# Mutating a nanobody against RecX

The target was the regulatory protein RecX from Pseudomonadota, possibly just one domain of it: MNLLARREHSRWELLRKLRRRFSDDQLLATELQRLTNENLQSDERYAQSYAWQRSGRGYGPLRVRQEMRERGLSDSEIASAFDNVELDWFALATEAFHKKFGDPAPVDLKEKARRIRFMQYRGFSAEHYQHLVDD

The starting nanobody, numbered sequentially along the chain like the target: QVQLQESGGGLVQAGGSLRLSCAASGRTSSIYAMGWFRQAPGTEREFVAAIMWSVSSTYYADSVKGRFTISIDKAKNTVYLQMNSLKPEDTAVYYCAAVLDDSDDLGFSYWGQGTQVTVSS

Backbone model:
Amino acid sequence: MNLLARREHSRWELLRKLRRRFSDDQLLATELQRLTNENLQSDERYAQSYAWQRSGRGYGPLRVRQEMRERGLSDSEIASAFDNVELDWFALATEAFHKKFGDPAPVDLKEKARRIRFMQYRGFSAEHYQHLVDD
Amino acid sequence: QVQLQESGGGLVQAGGSLRLSCAASGRTSSIYAMGWFRQAPGTEREFVAAIMWSVSSTYYADSVKGRFTISIDKAKNTVYLQMNSLKPEDTAVYYCAAVLDDSDDLGFSYWGQGTQVTVSS
């Protein structure tokens, strides 16, 4: 869902709810503007929460950034979210690998390639998982 | 299918400290994150802090950064909130929350009953 489309629906939904409580058009416009400003702050918090929760589920930065773009976040909003949410991509990659494959061990080239593809599919870069597949 | 039990709330003077605990039981192996929320009367529930179950990644609301510390004891299936330099504005019912890795929905789906924290001036 595009955040801009959701934000437009939210403003429409807020207007409908507020009309029952505010008969004065000036008061309605003032309250609608205040709630709209709160929603913009909520979008910043949404971006930070998204980045933190998706990474915790074992997705790497390449995939999480792409998912955030698909949800309508700008590159600057995405960068700001990652700056405010300190994520250890090395530790997250290690945990994702461990959940899927267990402890690192020597394997044949076919299995090594399969493991690399999984880590790439999850959106990790080689620097994050290279130590798990080298030997 | 996860049950959460908070403890450690109470009355404390401004500037004081308090430690909240939340014990998880049931299908705890599916938990990927736990956190704390709070709600003062007449306000919406607000996020306080969260921690990933598998790694030591934490995330704090700006209003509590530097004063509150979230931590976890996986062996006890327990999350803690150490609250230092408490202010009257921290007065609220504090809720423990969890999210399991078996849902695609963002946000916390399981909630405790809440514990009252009251900070007197």

The site was largely helical. The nanobody's CDR2 gathered around RecX Trp52 and reached RecX Ala91, Leu92 and Glu95, while CDR1 and CDR3 met the stretch from RecX Tyr50 to Arg57. Every structure and effect described here was computed, and no binding measurements were involved.

## 1. Leu106→Pro

Leu106→Pro, in CDR3, lowered predicted affinity. The leucine had rested against RecX Tyr50, Gln53 and Arg54, and the mutant could not be placed reliably. Proline shortens the side chain and restricts the backbone, either of which might have unsettled the loop.

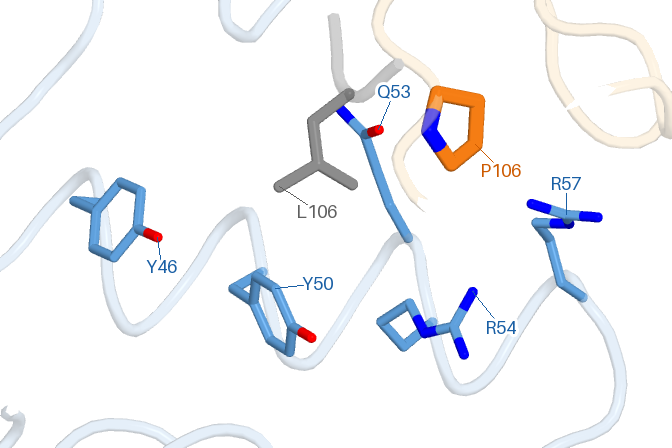
Leu106→Pro near RecX Tyr50, Gln53 and Arg54, with the old side chain gray, the new one orange and target residues blue. In every panel, a dashed line is a polar contact in that particular model; the text counts only contacts that most of the models share.

## 2. Asp101→Asn

Predicted affinity was essentially unchanged by Asp101→Asn in CDR3. Both side chains only grazed RecX Lys99, so the negative charge apparently contributed little. The starting design was retained.

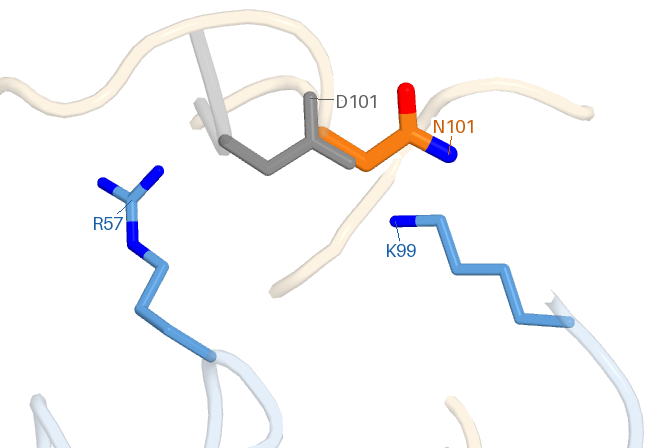
Asp101→Asn beside RecX Arg57 and Lys99.

## 3. Tyr32→Ala

With Tyr32→Ala in CDR1, predicted affinity was higher. The tyrosine had lain against RecX Gly56 and Arg57, hydrogen-bonding to the arginine, whereas alanine hardly reached either. Nanobody Val99 now packed against that arginine, so removing the ring may have given CDR3 better access. This became the best design so far.

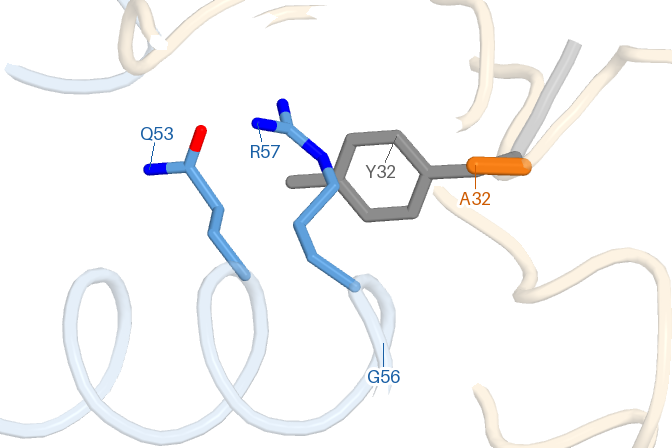
Tyr32→Ala near RecX Gln53, Gly56 and Arg57.

## 4. Gly107→Pro

Gly107→Pro, in CDR3, gave much lower predicted affinity. The glycine backbone had hydrogen-bonded to RecX Gln53, and the mutant had no dependable binding orientation. Proline's rigid ring probably did not suit the shape of the loop here.

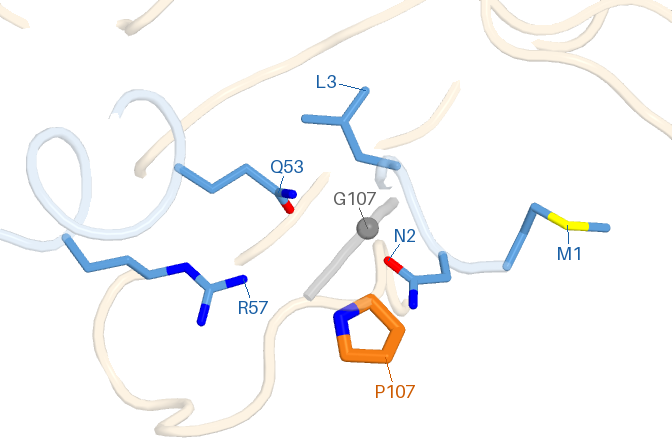
Gly107→Pro near RecX Met1, Asn2, Leu3 and Gln53.

## 5. Val55→Ala/Gly107→Tyr

For Val55→Ala/Gly107→Tyr, predicted affinity was far lower. The CDR2 valine had covered RecX Ala91 and Leu92, and the CDR3 glycine had bonded to RecX Gln53. The mutant's placement was uncertain, leaving lost hydrophobic contact and crowding by tyrosine as possible causes that could not be separated.

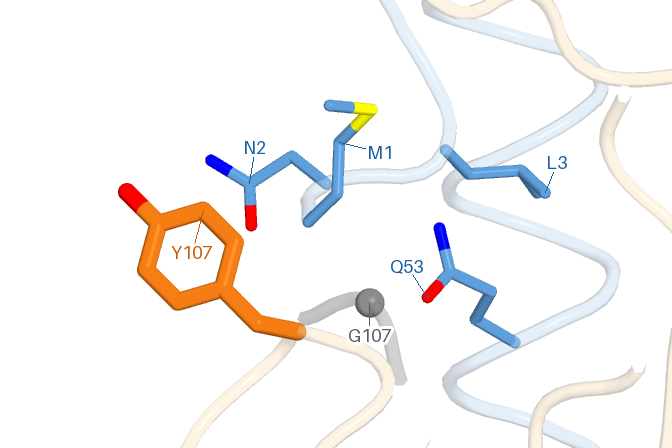
Gly107→Tyr, laid onto the earlier design's pose, near RecX Met1, Asn2, Leu3 and Gln53.

## 6. Val99→Asp/Gly107→Ala

The CDR3 pair Val99→Asp/Gly107→Ala raised predicted affinity. Where valine had simply touched RecX Arg57, aspartate formed a salt bridge with it and hydrogen-bonded to RecX Gln53, a natural match for these polar groups. The alanine gave up glycine's backbone bond and settled against RecX Arg6 and Arg7.

The whole nanobody also shifted: its Asp105 paired with RecX Arg7, and its Asp101 moved from RecX Lys99 toward Arg57. Neither mutation could be credited alone, and both were carried forward.

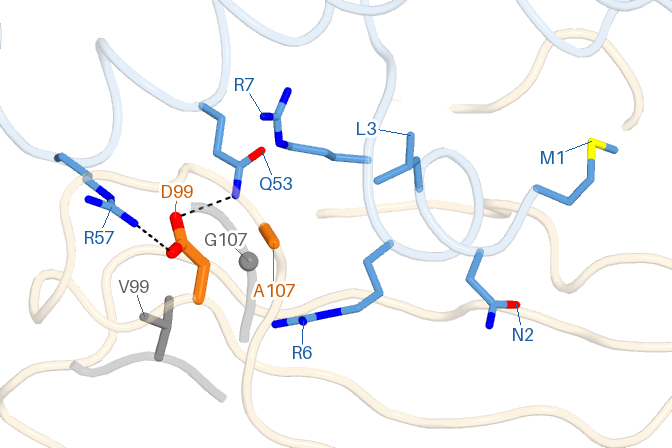
Val99→Asp/Gly107→Ala among RecX Arg6, Arg7, Gln53 and Arg57.

## 7. Ser57→Thr

Ser57→Thr, in CDR2, left predicted affinity about level. Serine's hydrogen bond to RecX Trp52 gave way to glancing contact with RecX Trp52 and Leu87. New bonds from the nanobody's Thr58 backbone to RecX Trp52, and from its Tyr59 to RecX Gln48, may have compensated. The mutant was set aside.

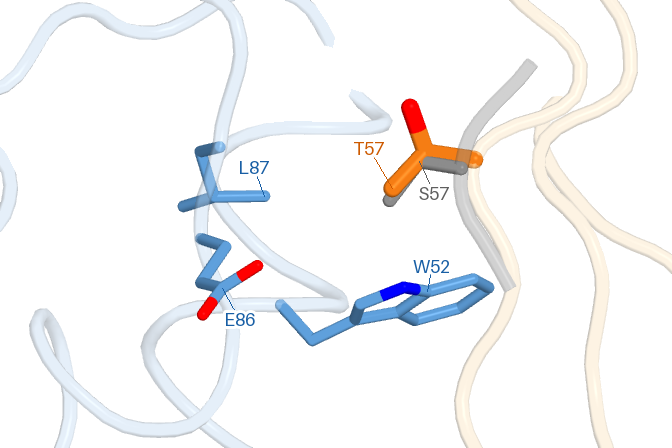
Ser57→Thr beside RecX Trp52, Glu86 and Leu87.

## 8. Met52→His/Ser57→Thr

Predicted affinity was higher with Met52→His/Ser57→Thr in CDR2. Histidine preserved methionine's packing against RecX Trp52, Ser55 and Gly56, and added hydrogen bonds to the backbone of that tryptophan and glycine. The threonine bonded to RecX Trp52 through its own backbone, replacing serine's bond.

Since threonine alone had been neutral, the gain probably came from histidine, whose ring can both pack and hydrogen-bond. The pair joined the best design so far.

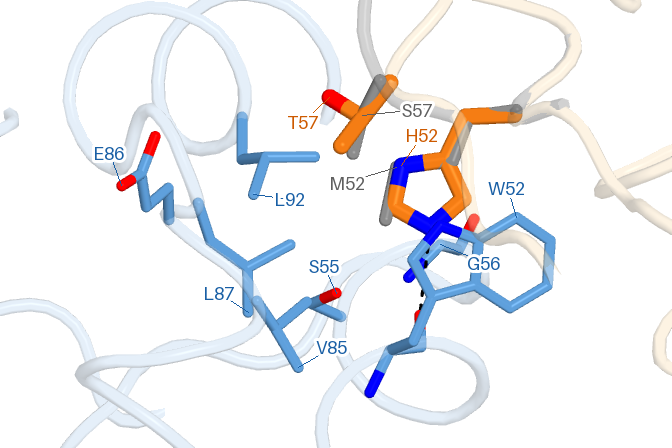
Met52→His/Ser57→Thr around RecX Trp52, Ser55 and Gly56.

## 9. Asp101→Ser/Asp105→Gly

Asp101→Ser/Asp105→Gly made no appreciable difference to predicted affinity. In CDR3, Ser101 lost the aspartate's salt bridge to RecX Arg57, while Gly105 kept a backbone bond to that arginine. Nanobody Phe47 and Phe108 picked up contact with RecX Leu3. Neither acid seemed essential, perhaps because nanobody Asp99 still supplied a nearby charge. The pair was not kept.

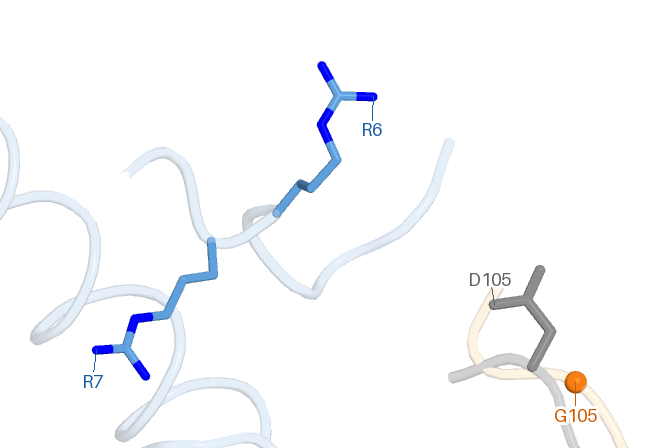
Asp105→Gly near RecX Arg6 and Arg7.

## 10. Tyr59→Phe/Leu106→Phe

Predicted affinity held steady with Tyr59→Phe/Leu106→Phe. In CDR2, Phe59 retained contact with RecX Gln48, Ser49 and Trp52 and added RecX Leu3 and Val85. In CDR3, Phe106 traded RecX Tyr50 and Arg54 for Leu4, keeping its backbone bond to RecX Gln53. Nanobody His52 lost its bond to RecX Gly56. Gains and losses plausibly cancelled, and neither mutation was adopted.

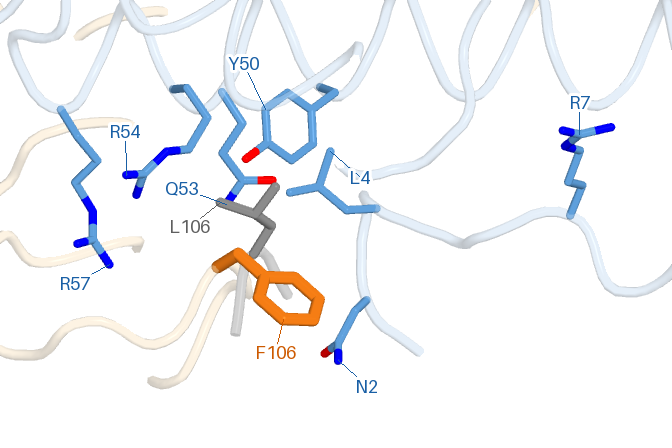
Leu106→Phe near RecX Leu4, Tyr50, Gln53 and Arg54.

## 11. Ala50→Gly

Ala50→Gly, at the base of CDR2, gave higher predicted affinity. The alanine had pressed against RecX Trp52, which glycine scarcely touched, but nanobody Phe108 now packed on the tryptophan. Removing the methyl group may have made room for these larger rings to meet. The glycine was carried forward.

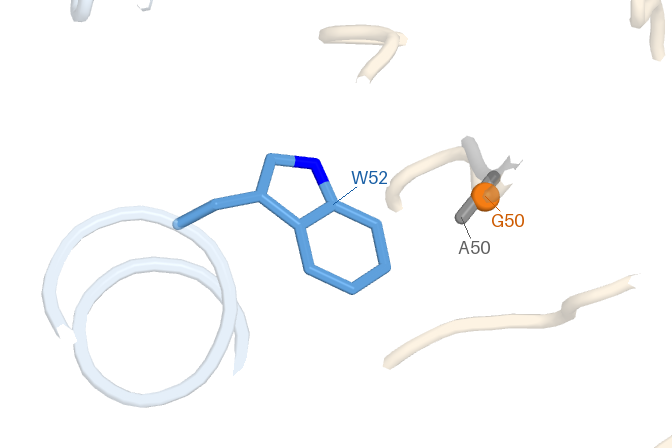
Ala50→Gly beside RecX Trp52.

## 12. Ser56→Arg/Asp101→Trp

Predicted affinity rose with Ser56→Arg/Asp101→Trp. CDR2 position 56 made no lasting contact with either side chain. In CDR3, where aspartate had only skimmed RecX Arg57, tryptophan spread across RecX Arg57, Gly58, Glu95, Ala96 and Lys99. The backbone of nanobody Ser29 also bonded to that lysine.

A broad ring suits the long aliphatic portions of charged side chains, making tryptophan the likelier contributor, although it was not tested alone. Both mutations were kept.

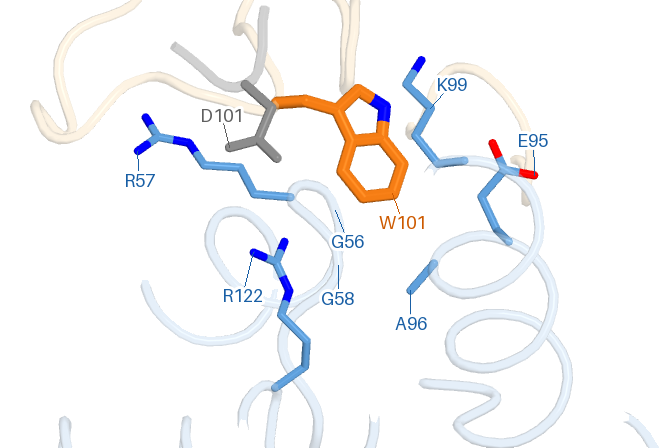
Asp101→Trp among RecX Arg57, Gly58, Glu95, Ala96 and Lys99.

## 13. Ser29→Phe

Ser29→Phe, in CDR1, produced no real change in predicted affinity. Both residues bonded to RecX Lys99 through the backbone, so the side chain apparently mattered little. Serine stayed.

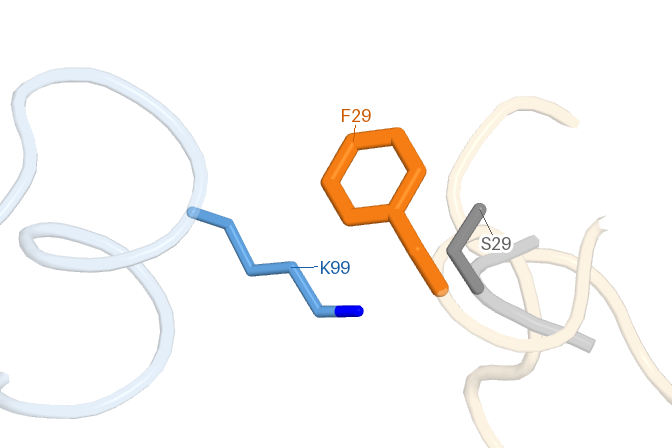
Ser29→Phe near RecX Lys99.

## 14. Tyr59→Trp/Asp99→Glu

The Tyr59→Trp/Asp99→Glu mutant had lower predicted affinity. The new CDR2 tryptophan still touched RecX Gln48 and Trp52 but lost Ser49, while the CDR3 glutamate preserved the bonds to RecX Gln53 and Arg57. Nanobody His52 lost its bond to RecX Gly56, and nanobody Trp101 left RecX Ala96. Either larger side chain might have disturbed its neighbours, and the pair was dropped.

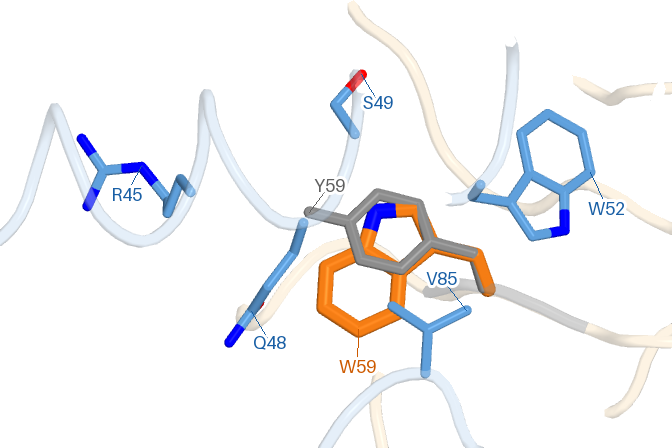
Tyr59→Trp near RecX Gln48, Ser49 and Trp52.

## 15. Asp99→Gln

Predicted affinity was lower with Asp99→Gln in CDR3. Glutamine lay against RecX Arg57 without the salt bridge or the hydrogen bond to RecX Gln53. Nanobody His52 and Leu106 also lost their bonds to RecX Gly56 and Gln53, respectively, despite new CDR3 backbone bonds to the arginine. Taken with the glutamate mutant, this suggested that both charge and short reach mattered. Aspartate was retained.

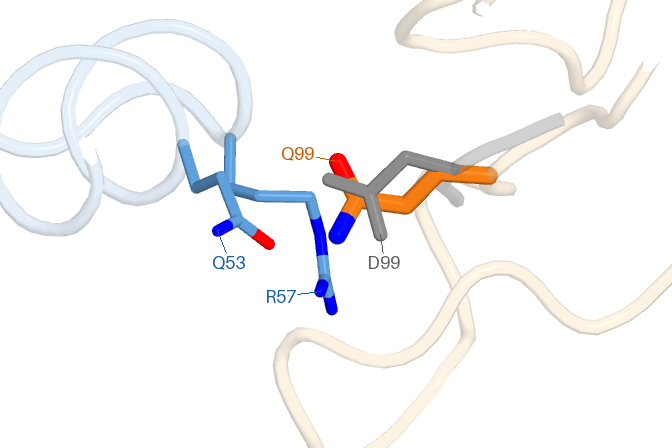
Asp99→Gln beside RecX Gln53 and Arg57.

## The best design and what RecX favors

Mutant 12 was the best overall, with a confidently modelled interface and much higher predicted affinity than the start. It carried Tyr32→Ala/Ala50→Gly/Met52→His/Ser56→Arg/Ser57→Thr/Val99→Asp/Asp101→Trp/Gly107→Ala.

Its sequence was: QVQLQESGGGLVQAGGSLRLSCAASGRTSSIAAMGWFRQAPGTEREFVAGIHWSVRTTYYADSVKGRFTISIDKAKNTVYLQMNSLKPEDTAVYYCAADLWDSDDLAFSYWGQGTQVTVSS

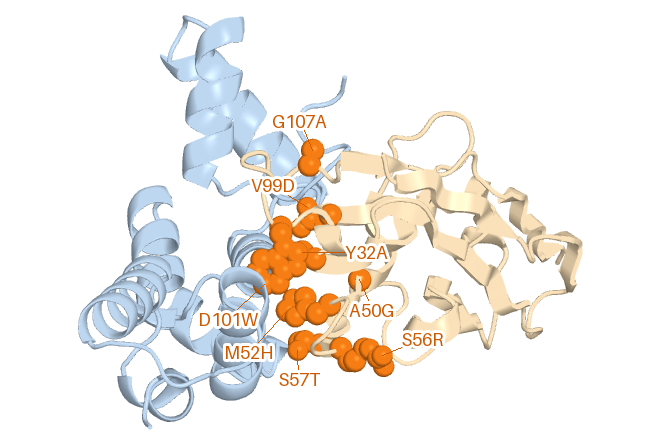
The final complex, with RecX pale blue, the nanobody pale orange and side chains that differ from the start as orange spheres.

The predictions favor a binder built around RecX Trp52 and Arg57. At the tryptophan, they favor nanobody His52 for packing and hydrogen bonding, aromatic contact from Tyr59 and Phe108, and glycine at 50 to leave room. At the arginine, they favor a small residue at nanobody position 32, a short acid at 99 that also reaches RecX Gln53, and a broad ring at 101 extending toward RecX Lys99. Nanobody Val55 and Leu106 supply hydrophobic contact on the flanks, against RecX Leu92 and Tyr50, respectively.

The predictions argue against proline at nanobody positions 106 and 107 and glutamine at 99. Tyrosine at 107, alanine at 55, tryptophan at 59 and glutamate at 99 are also suspect, though each was tested only as part of a pair.